Side-chain replacements in a minibinder against a bacterial ParB/Sulfiredoxin domain-containing protein

A loop phenylalanine, contacted by every helix of the starting binder, was the most distinctive residue of the site on this bacterial ParB/Sulfiredoxin domain-containing protein. The binder was a helical design of 73 residues. All structures, and every gain, loss or lack of change in binding, were computed rather than measured.

Target sequence: MPVIDLAWHLDLPFWANGGKPFKVRPSAVAADRSRYPAQWERTMAADLRFALHARTRSTGQVVILDGIHRLLKASILGWPTVNVRLLTEADLDDIAIAAPR

Starting binder: QYFTGEELKAAFLIIEKAWELLIENPDPEDADEIAEKVREYAASLGVDFPEDKELAEVFDEVDPTAEYLQSLQ

A model of the two together, with the target as the first chain:
């Protein structure tokens, strides 16, 4: 799947800062690795052999559920594509959840 | 700790909701509002995140499950 079709995820503040969620854009980590050393280290440790996991919403939009560090690494390395597994509704049901009380 | 298969679907639905909210409001100055809406959604699934630290861990722990999900192919 083309990285450019997924790159919009990297420009939203998905990652935490100081324990507060939704503060840091993954693209900011790539732009200033010294400011975000833990996220940079985790990004560079990401294993691009494993497919990202995504779901196609009813709008047709593909949303990444697992693999933002892999996507950022692929973007930094200049990869044109990444491997993506699209999870169906049946796949989500097969994962099985017990709702916490 | 990694999510079990029993909790991983809930985590994926919560992450999908977070992306939906961030698409609508991409300003990190509104992070507290986004976090509150994500907690409300999680509660509707029966999942409670009383503190920001616990909620942030949902987004940090999903990546380590990639090997588990690949094993299901």
């Amino acid at each position: 799947m083309p990285v450019i079709d997924l790159a919009w995820h990297l420009d939203l503040p998905f990652w935490a800062n100081g324990g507060k969620p939704f503060k840091v854009r993954p693209s900011a980590v790539a732009a200033d690795r010294s400011r975000y050393p833990a996220q940079w280290e985790r990004t560079m440790a990401a294993d691009l052999r494993f497919a990202l996991h995504a779901r196609t919403r009813s709008t047709g939009q593909v949303v990444i559920l697992d693999g933002i560090h892999r996507l950022l690494k692929a973007s930094i390395l200049g990869w044109p594509t990444v491997n993506v597994r699209l999870l169906t509704e049946a796949d989500l049901d097969d994962i099985a959840i017990a709702a916490p009380r | 700790q990694y999510f079990t298969g029993e909790e991983l679907k809930a985590a994926f639905l919560i992450i999908e909701k977070a992306w939906e909210l961030l698409i609508e409001n991409p300003d990190p100055e509104d992070a507290d509002e986004i976090a509150e809406k994500v907690r409300e959604y999680a509660a509707s699934l029966g999942v409670d995140f009383p503190e920001d630290k616990e909620l942030a861990e949902v987004f940090d722990e999903v990546d380590p499950t990639a090997e588990y999900l690949q094993s299901l192919q």

That phenylalanine, target Phe22, lay against binder Ala18, Leu22, Ile34 and Phe59, among others. The binder's first helix set Phe12, Ile15 and Trp19 on a largely hydrophobic surface, while its third helix brought Asp63 to target Arg42, His69 and Arg70.

(1) The binder with F12R+I15V was a weaker predicted hit than the starting design. Binder Phe12 had rested against target Leu65, Asp66, Leu87 and Leu92; arginine kept only Leu65 of these and hydrogen-bonded to target His53. Binder Val15 retained the isoleucine's contacts with target Phe14 and Leu65. A charge among leucines was the likelier cause, although this variant did not separate the replacements.

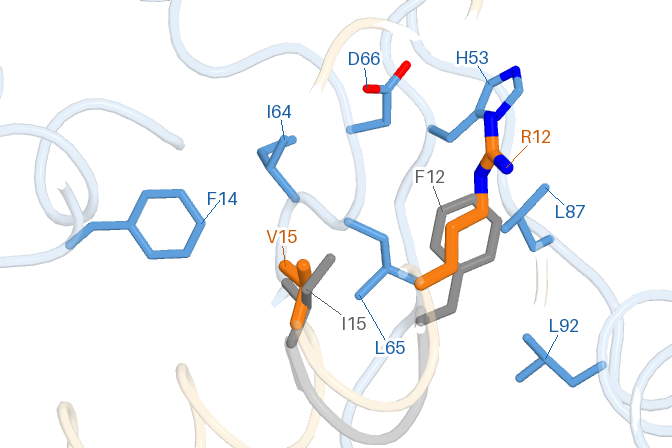
F12R+I15V near target Phe14, His53, Leu65 and Leu92, with old side chains gray, new ones orange and target residues blue. Throughout, dashed lines are the polar contacts of just the one model drawn; some don't hold up in repeat predictions, and the text doesn't count them.

(2) Under W19F, the predicted affinity stayed about level, and the starting design was retained. Phenylalanine met target His9, Leu12, Phe14, Val63 and Ile68 as tryptophan had, but could not donate its hydrogen bond to the backbone of target Ile64. Aromatic packing apparently mattered more here than that bond.

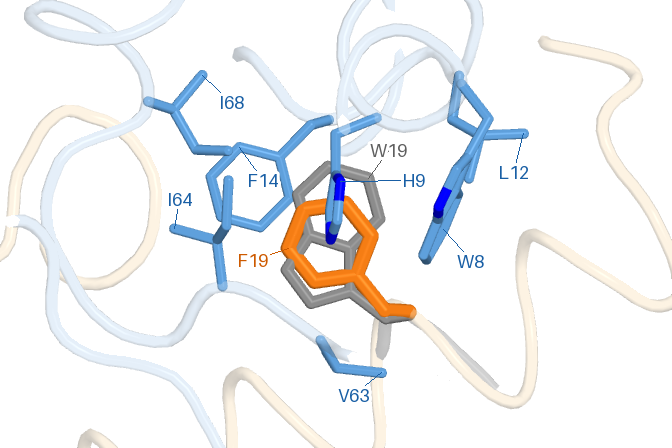
W19F among target His9, Leu12, Phe14, Val63, Ile64 and Ile68.

(3) With I15V+I34K, predicted binding improved greatly. The smaller Val15 still touched target Phe14 and Leu65, and Lys34, in the binder's second helix, still lay against target Phe22. Binder Phe12, Glu16 and Trp19 gained contacts with target His53, Leu65 and Trp8, respectively, while the loop after the first helix let go of target Arg25. The helix may have settled more closely, and lysine can pack through its methylenes while leaving its charge in water, but neither replacement could be credited alone. Both were carried forward.

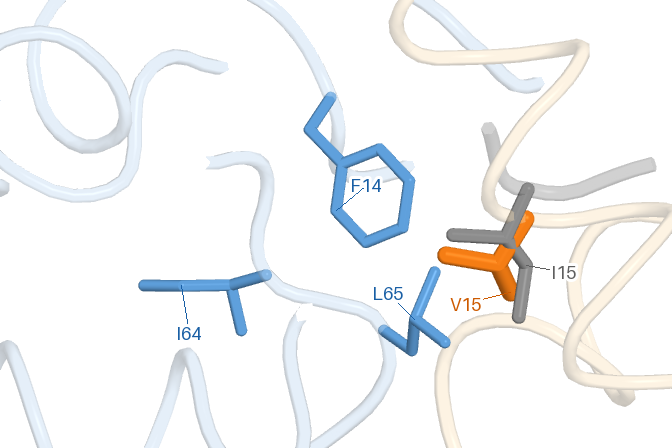
I15V beside target Phe14, Ile64 and Leu65.

(4) The F12L+D52A variant was computed to be a weaker hit than the best design so far. Binder Leu12 kept target Leu65 and Leu92 but lost the ring's contacts with His53, Asp66, Leu87 and Ile95. In the third helix, Ala52 still touched target Pro21 but gave up the aspartate's salt bridge to target Lys20. Either loss could have contributed.

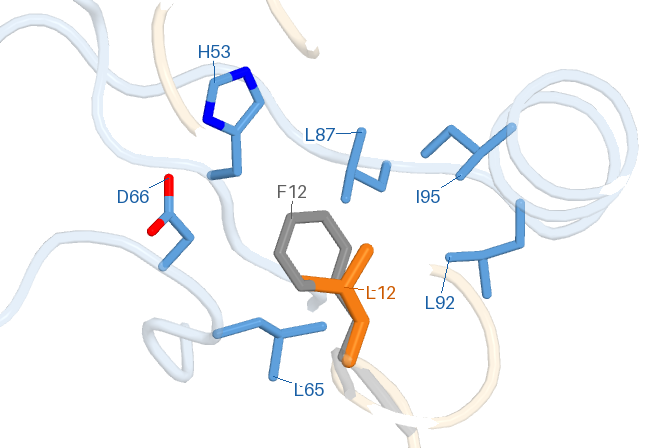
F12L with target His53, Leu65, Leu87, Leu92 and Ile95.

(5) Under F12V, the modelled affinity moved downward. Like leucine, valine reached only target Leu65 and Leu92. This single replacement suggested that hydrophobicity was not enough at binder position 12, and that the side chain also had to span the pocket.

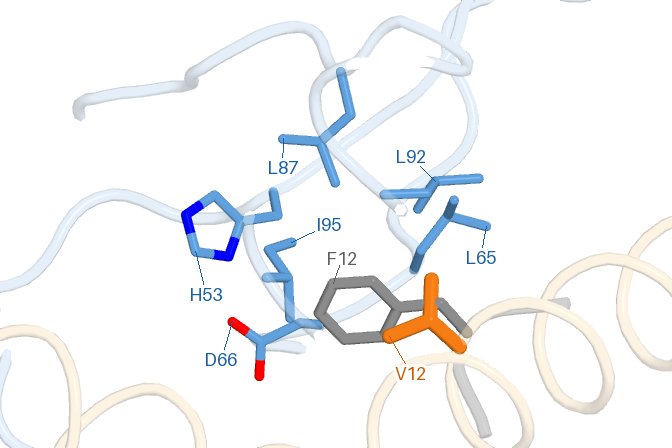
F12V with target His53, Leu65, Leu87 and Leu92.

(6) With F12W, predicted binding suffered severely. The variant could not be placed reliably on the target, so its contacts were unknown. The indole may have been too bulky for the space that phenylalanine filled between target His53, Leu65, Leu87 and Leu92.

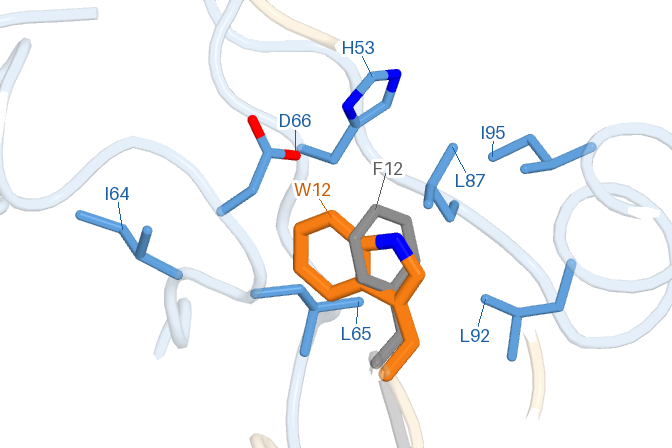
The F12W variant laid onto the earlier design's pose, near target His53, Leu65, Leu87 and Leu92.

(7) The binder with W19F, now alongside Val15 and Lys34, was a stronger predicted hit than the best design so far. Phe19 kept target His9, Leu12, Phe14, Val63 and Ile68, while losing Trp8 and the hydrogen bond to Ile64. Binder Leu22 gained a contact with target Leu12. Because the same replacement had been neutral in variant 2, its benefit appeared to depend on the earlier pair, perhaps through the seating of the first helix. It was carried forward.

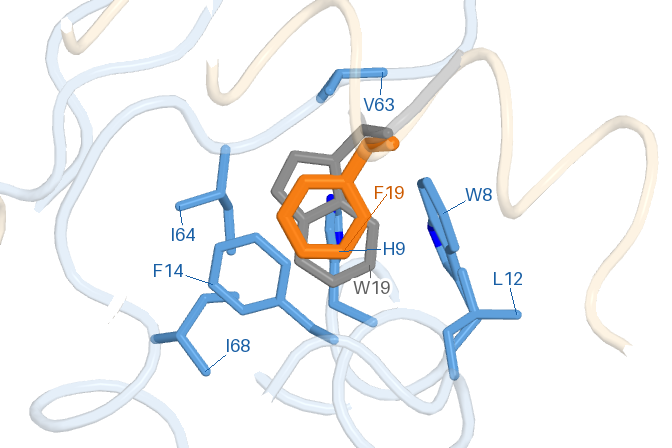
W19F among target Trp8, His9, Leu12, Phe14 and Ile64.

(8) Under F3L+D52P, the computed affinity fell sharply. Binder Phe3, in the opening loop, had no lasting target contact, and leucine only grazed target Pro100. Binder Pro52 lost the salt bridge to target Lys20 and merely brushed Gly19 and Pro21. The salt bridge between binder Asp60 and target Arg42 also disappeared, so the third helix lost charge pairing at separate points.

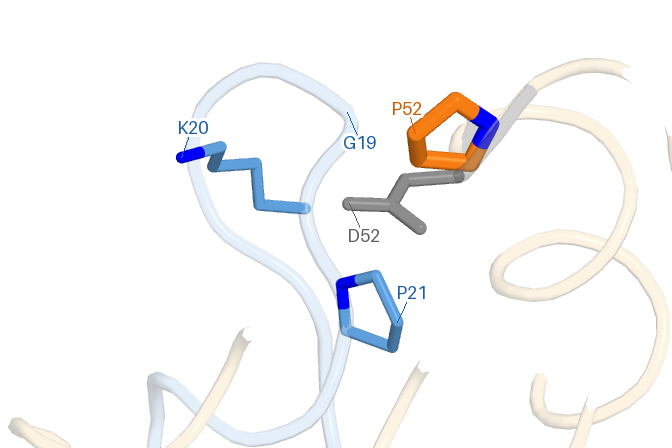
D52P beside target Gly19, Lys20 and Pro21.

(9) With F3L alone, predicted binding suffered greatly. Neither side chain held a steady contact with the target, so the interface did not explain the result. A role for Phe3 in the binder's own fold was one possibility.

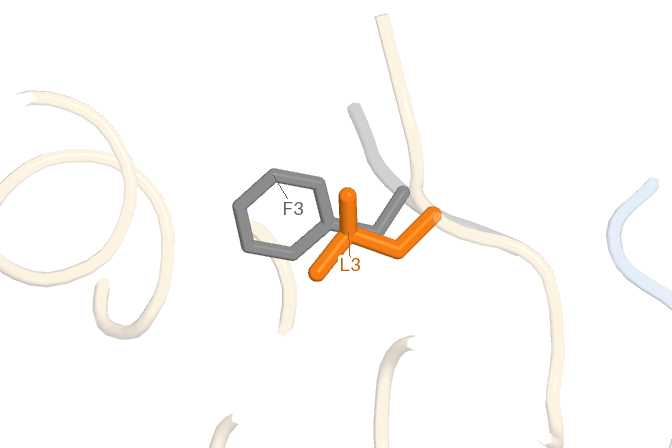
F3L, with no target residue near enough to be drawn.

(10) The binder with K53S was a far weaker predicted hit than the best design so far. This third-helix position bonded to target Gly19 backbone to backbone, and serine preserved that hydrogen bond. The contacts left the decline unexplained, although serine's lower helix propensity may have played a part.

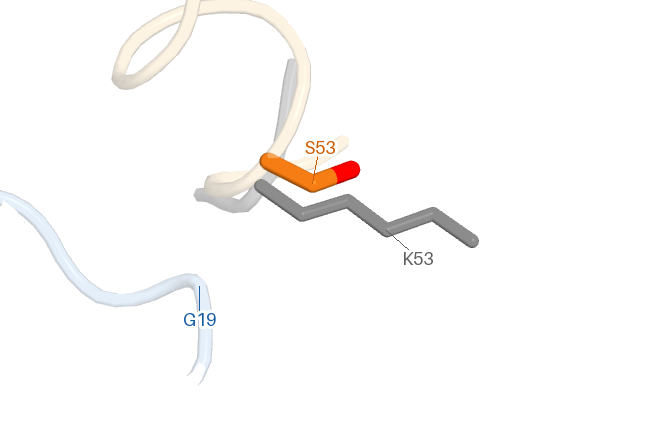
K53S beside target Gly19.

(11) Under D52P alone, the expected affinity dropped steeply. The salt bridge to target Lys20 was again lost, and farther along the helix binder Asp63 lost hydrogen bonds to the backbone of target Gly67 and Ile68. Proline both removes the charge and restricts the backbone, which may have shifted the third helix.

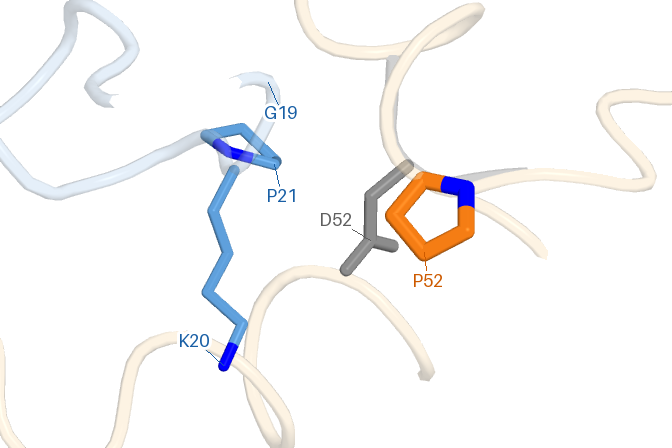
D52P with target Gly19, Lys20 and Pro21.

(12) With A56V, modelled binding suffered. Alanine in the third helix had only skimmed target Ala16, Gly19 and Pro21, whereas valine pressed against Ala16 and Pro21. However, the hydrogen bonds from binder Lys53 to target Gly19 and from binder Asp60 to target Gln39 were lost. The branched side chain probably wedged the helix away from the target loop.

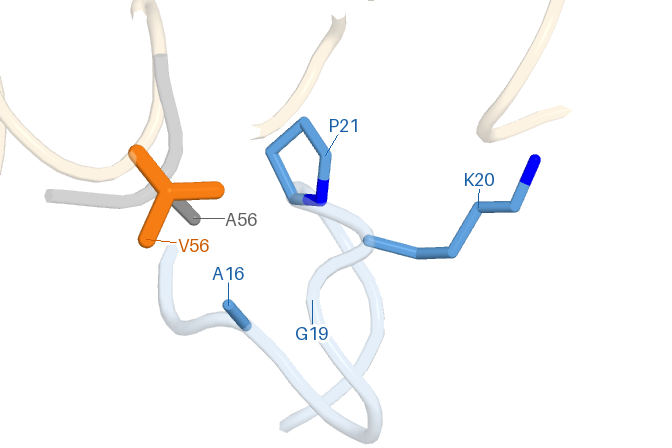
A56V facing target Ala16, Gly19 and Pro21.

(13) The binder with A35S was predicted to be a hit comparable to the best design so far, and the replacement was not kept. Serine in the second helix lay against target Phe22 just as alanine had. Its hydroxyl seemed tolerated but found no hydrogen-bond partner on the target.

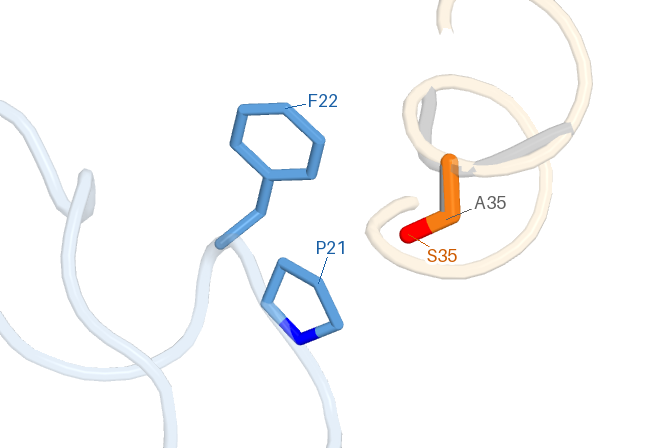
A35S beside target Pro21 and Phe22.

(14) Under F3L+K53S, the predicted affinity moved far downward, as it had with each replacement separately. Binder Leu3 made no stable target contact, and Ser53 kept the backbone bond to target Gly19. Binder Asp63 exchanged some partners, but nothing at the replaced positions accounted for the loss.

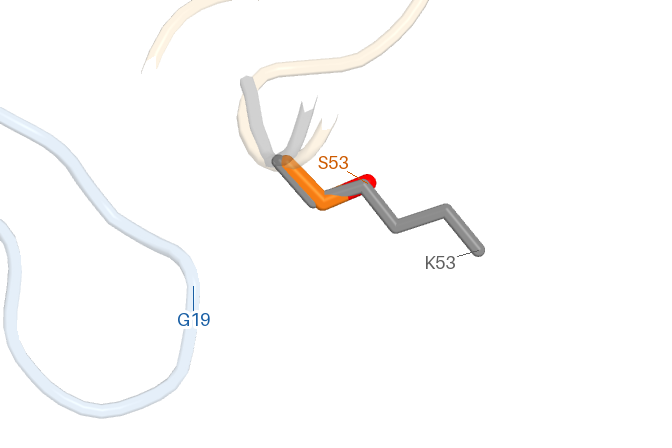
K53S next to target Gly19.

(15) With A35S+A56V, computed binding suffered heavily. Binder Ser35 stayed on target Phe22, and Val56 again pressed on target Ala16 and Pro21. The links from binder Asp52 to target Lys20 and from binder Lys53 to target Gly19 both broke. The decline exceeded that of A56V alone, suggesting that an otherwise harmless serine became costly once this target loop was crowded.

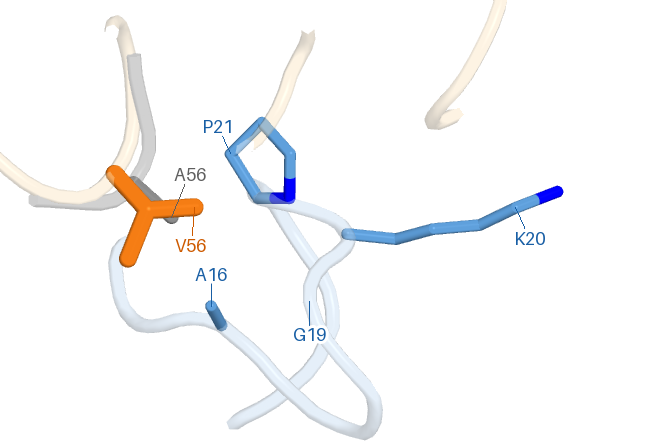
A56V with target Ala16, Gly19, Lys20 and Pro21.

(16) The binder with F12Y was a much weaker predicted hit than the best design so far. Tyrosine preserved the ring's packing and added a hydrogen bond to target His53, while binder Asp60 lost its salt bridge to target Arg42. The new bond may not have repaid the cost of burying a hydroxyl among leucines.

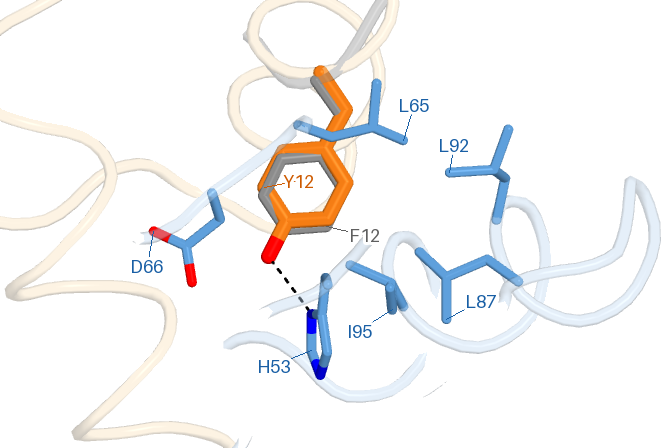
F12Y with target His53, Leu65, Asp66, Leu87 and Leu92.

(17) Under E16K, the modelled affinity fell a long way. Glutamate in the first helix had formed a salt bridge with target Arg55 and touched Leu65. Lysine held no lasting contact, and the binder adopted a different pose, consistent with repulsion replacing attraction at the arginine.

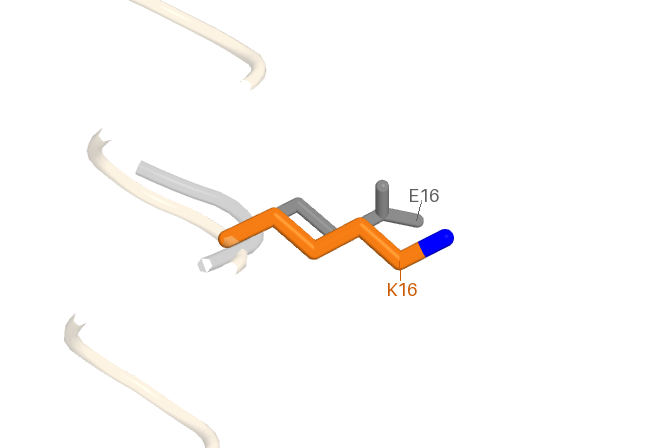
E16K, with the old binder laid onto the new pose and no target residue close enough to be drawn.

(18) With D52P+A56V, predicted binding suffered greatly. Binder Pro52 forfeited the salt bridge to target Lys20, and Val56 leaned on target Ala16 and Pro21. Binder Asp60, Ala66 and Glu67 also lost contacts, which suggested a disturbance along much of the third helix.

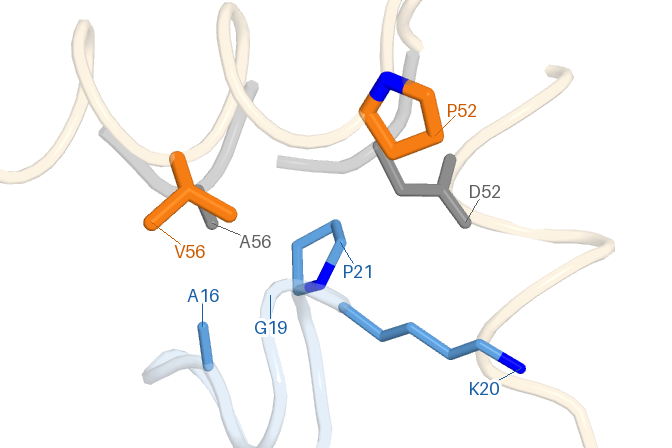
D52P+A56V beside target Ala16, Gly19, Lys20 and Pro21.

(19) The binder with T4D+D63W was computed to be a far weaker hit than the best design so far. Loop position 4 only brushed target Ala99 and Pro100, before and after. Binder Asp63, despite lying near the like-charged target Asp66, had hydrogen-bonded to the backbone of target Gly67, Ile68 and His69 and to the His69 side chain. Tryptophan made no steady contact. A small carboxylate suits the exposed amides at the start of a target helix, so its removal was the likelier cause, although neither replacement was tested alone.

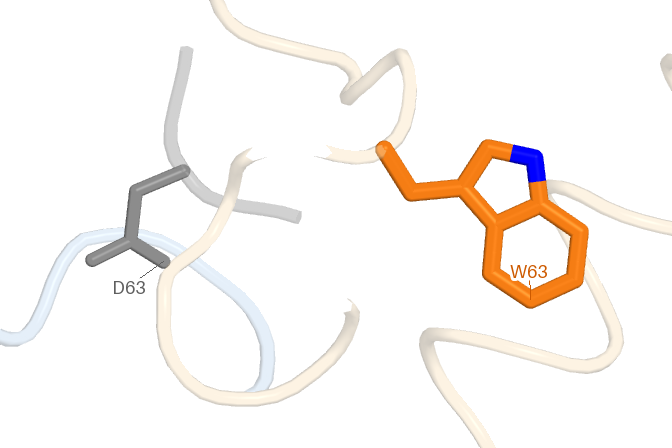
D63W, with the old binder laid onto the new pose and no target residue near enough to be shown.

The best design overall carried I15V+W19F+I34K. It was predicted to bind far better than the starting design, and its interface was modelled with confidence.

Final binder: QYFTGEELKAAFLIVEKAFELLIENPDPEDADEKAEKVREYAASLGVDFPEDKELAEVFDEVDPTAEYLQSLQ

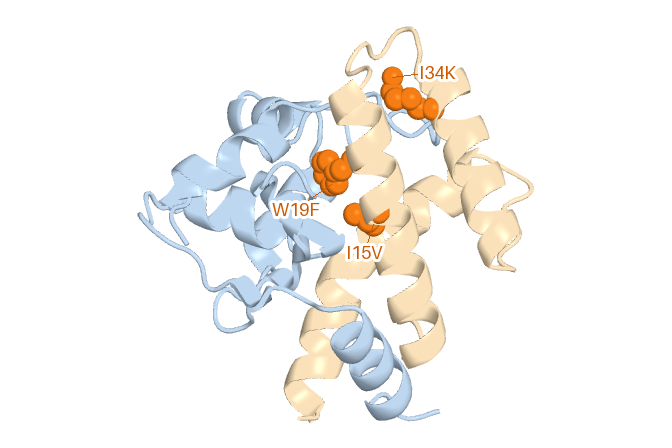
The final complex, with the target pale blue, the binder pale orange and the side chains of I15V+W19F+I34K as orange spheres.

The predictions favored closely fitted hydrophobic side chains on the binder's first helix. Position 12 did best with phenylalanine against target Leu65, Leu87 and Leu92; variants with smaller, larger or more polar residues there all fared worse. Phe19 was preferred to tryptophan once Val15 and Lys34 were present, a pair that lay against target Phe14 and Phe22, respectively.

Around this core, the predictions favored acidic binder residues: Glu16 for target Arg55, Asp52 for target Lys20, and probably Asp63 for the backbone of target Gly67 to His69. They also favored a small Ala56 facing the target loop, and keeping binder Phe3 and Lys53 for reasons the contacts did not reveal. They argued against charge reversal at binder position 16, proline at 52 and branched bulk at 56, and an added contact or hydrogen bond did not by itself improve predicted binding.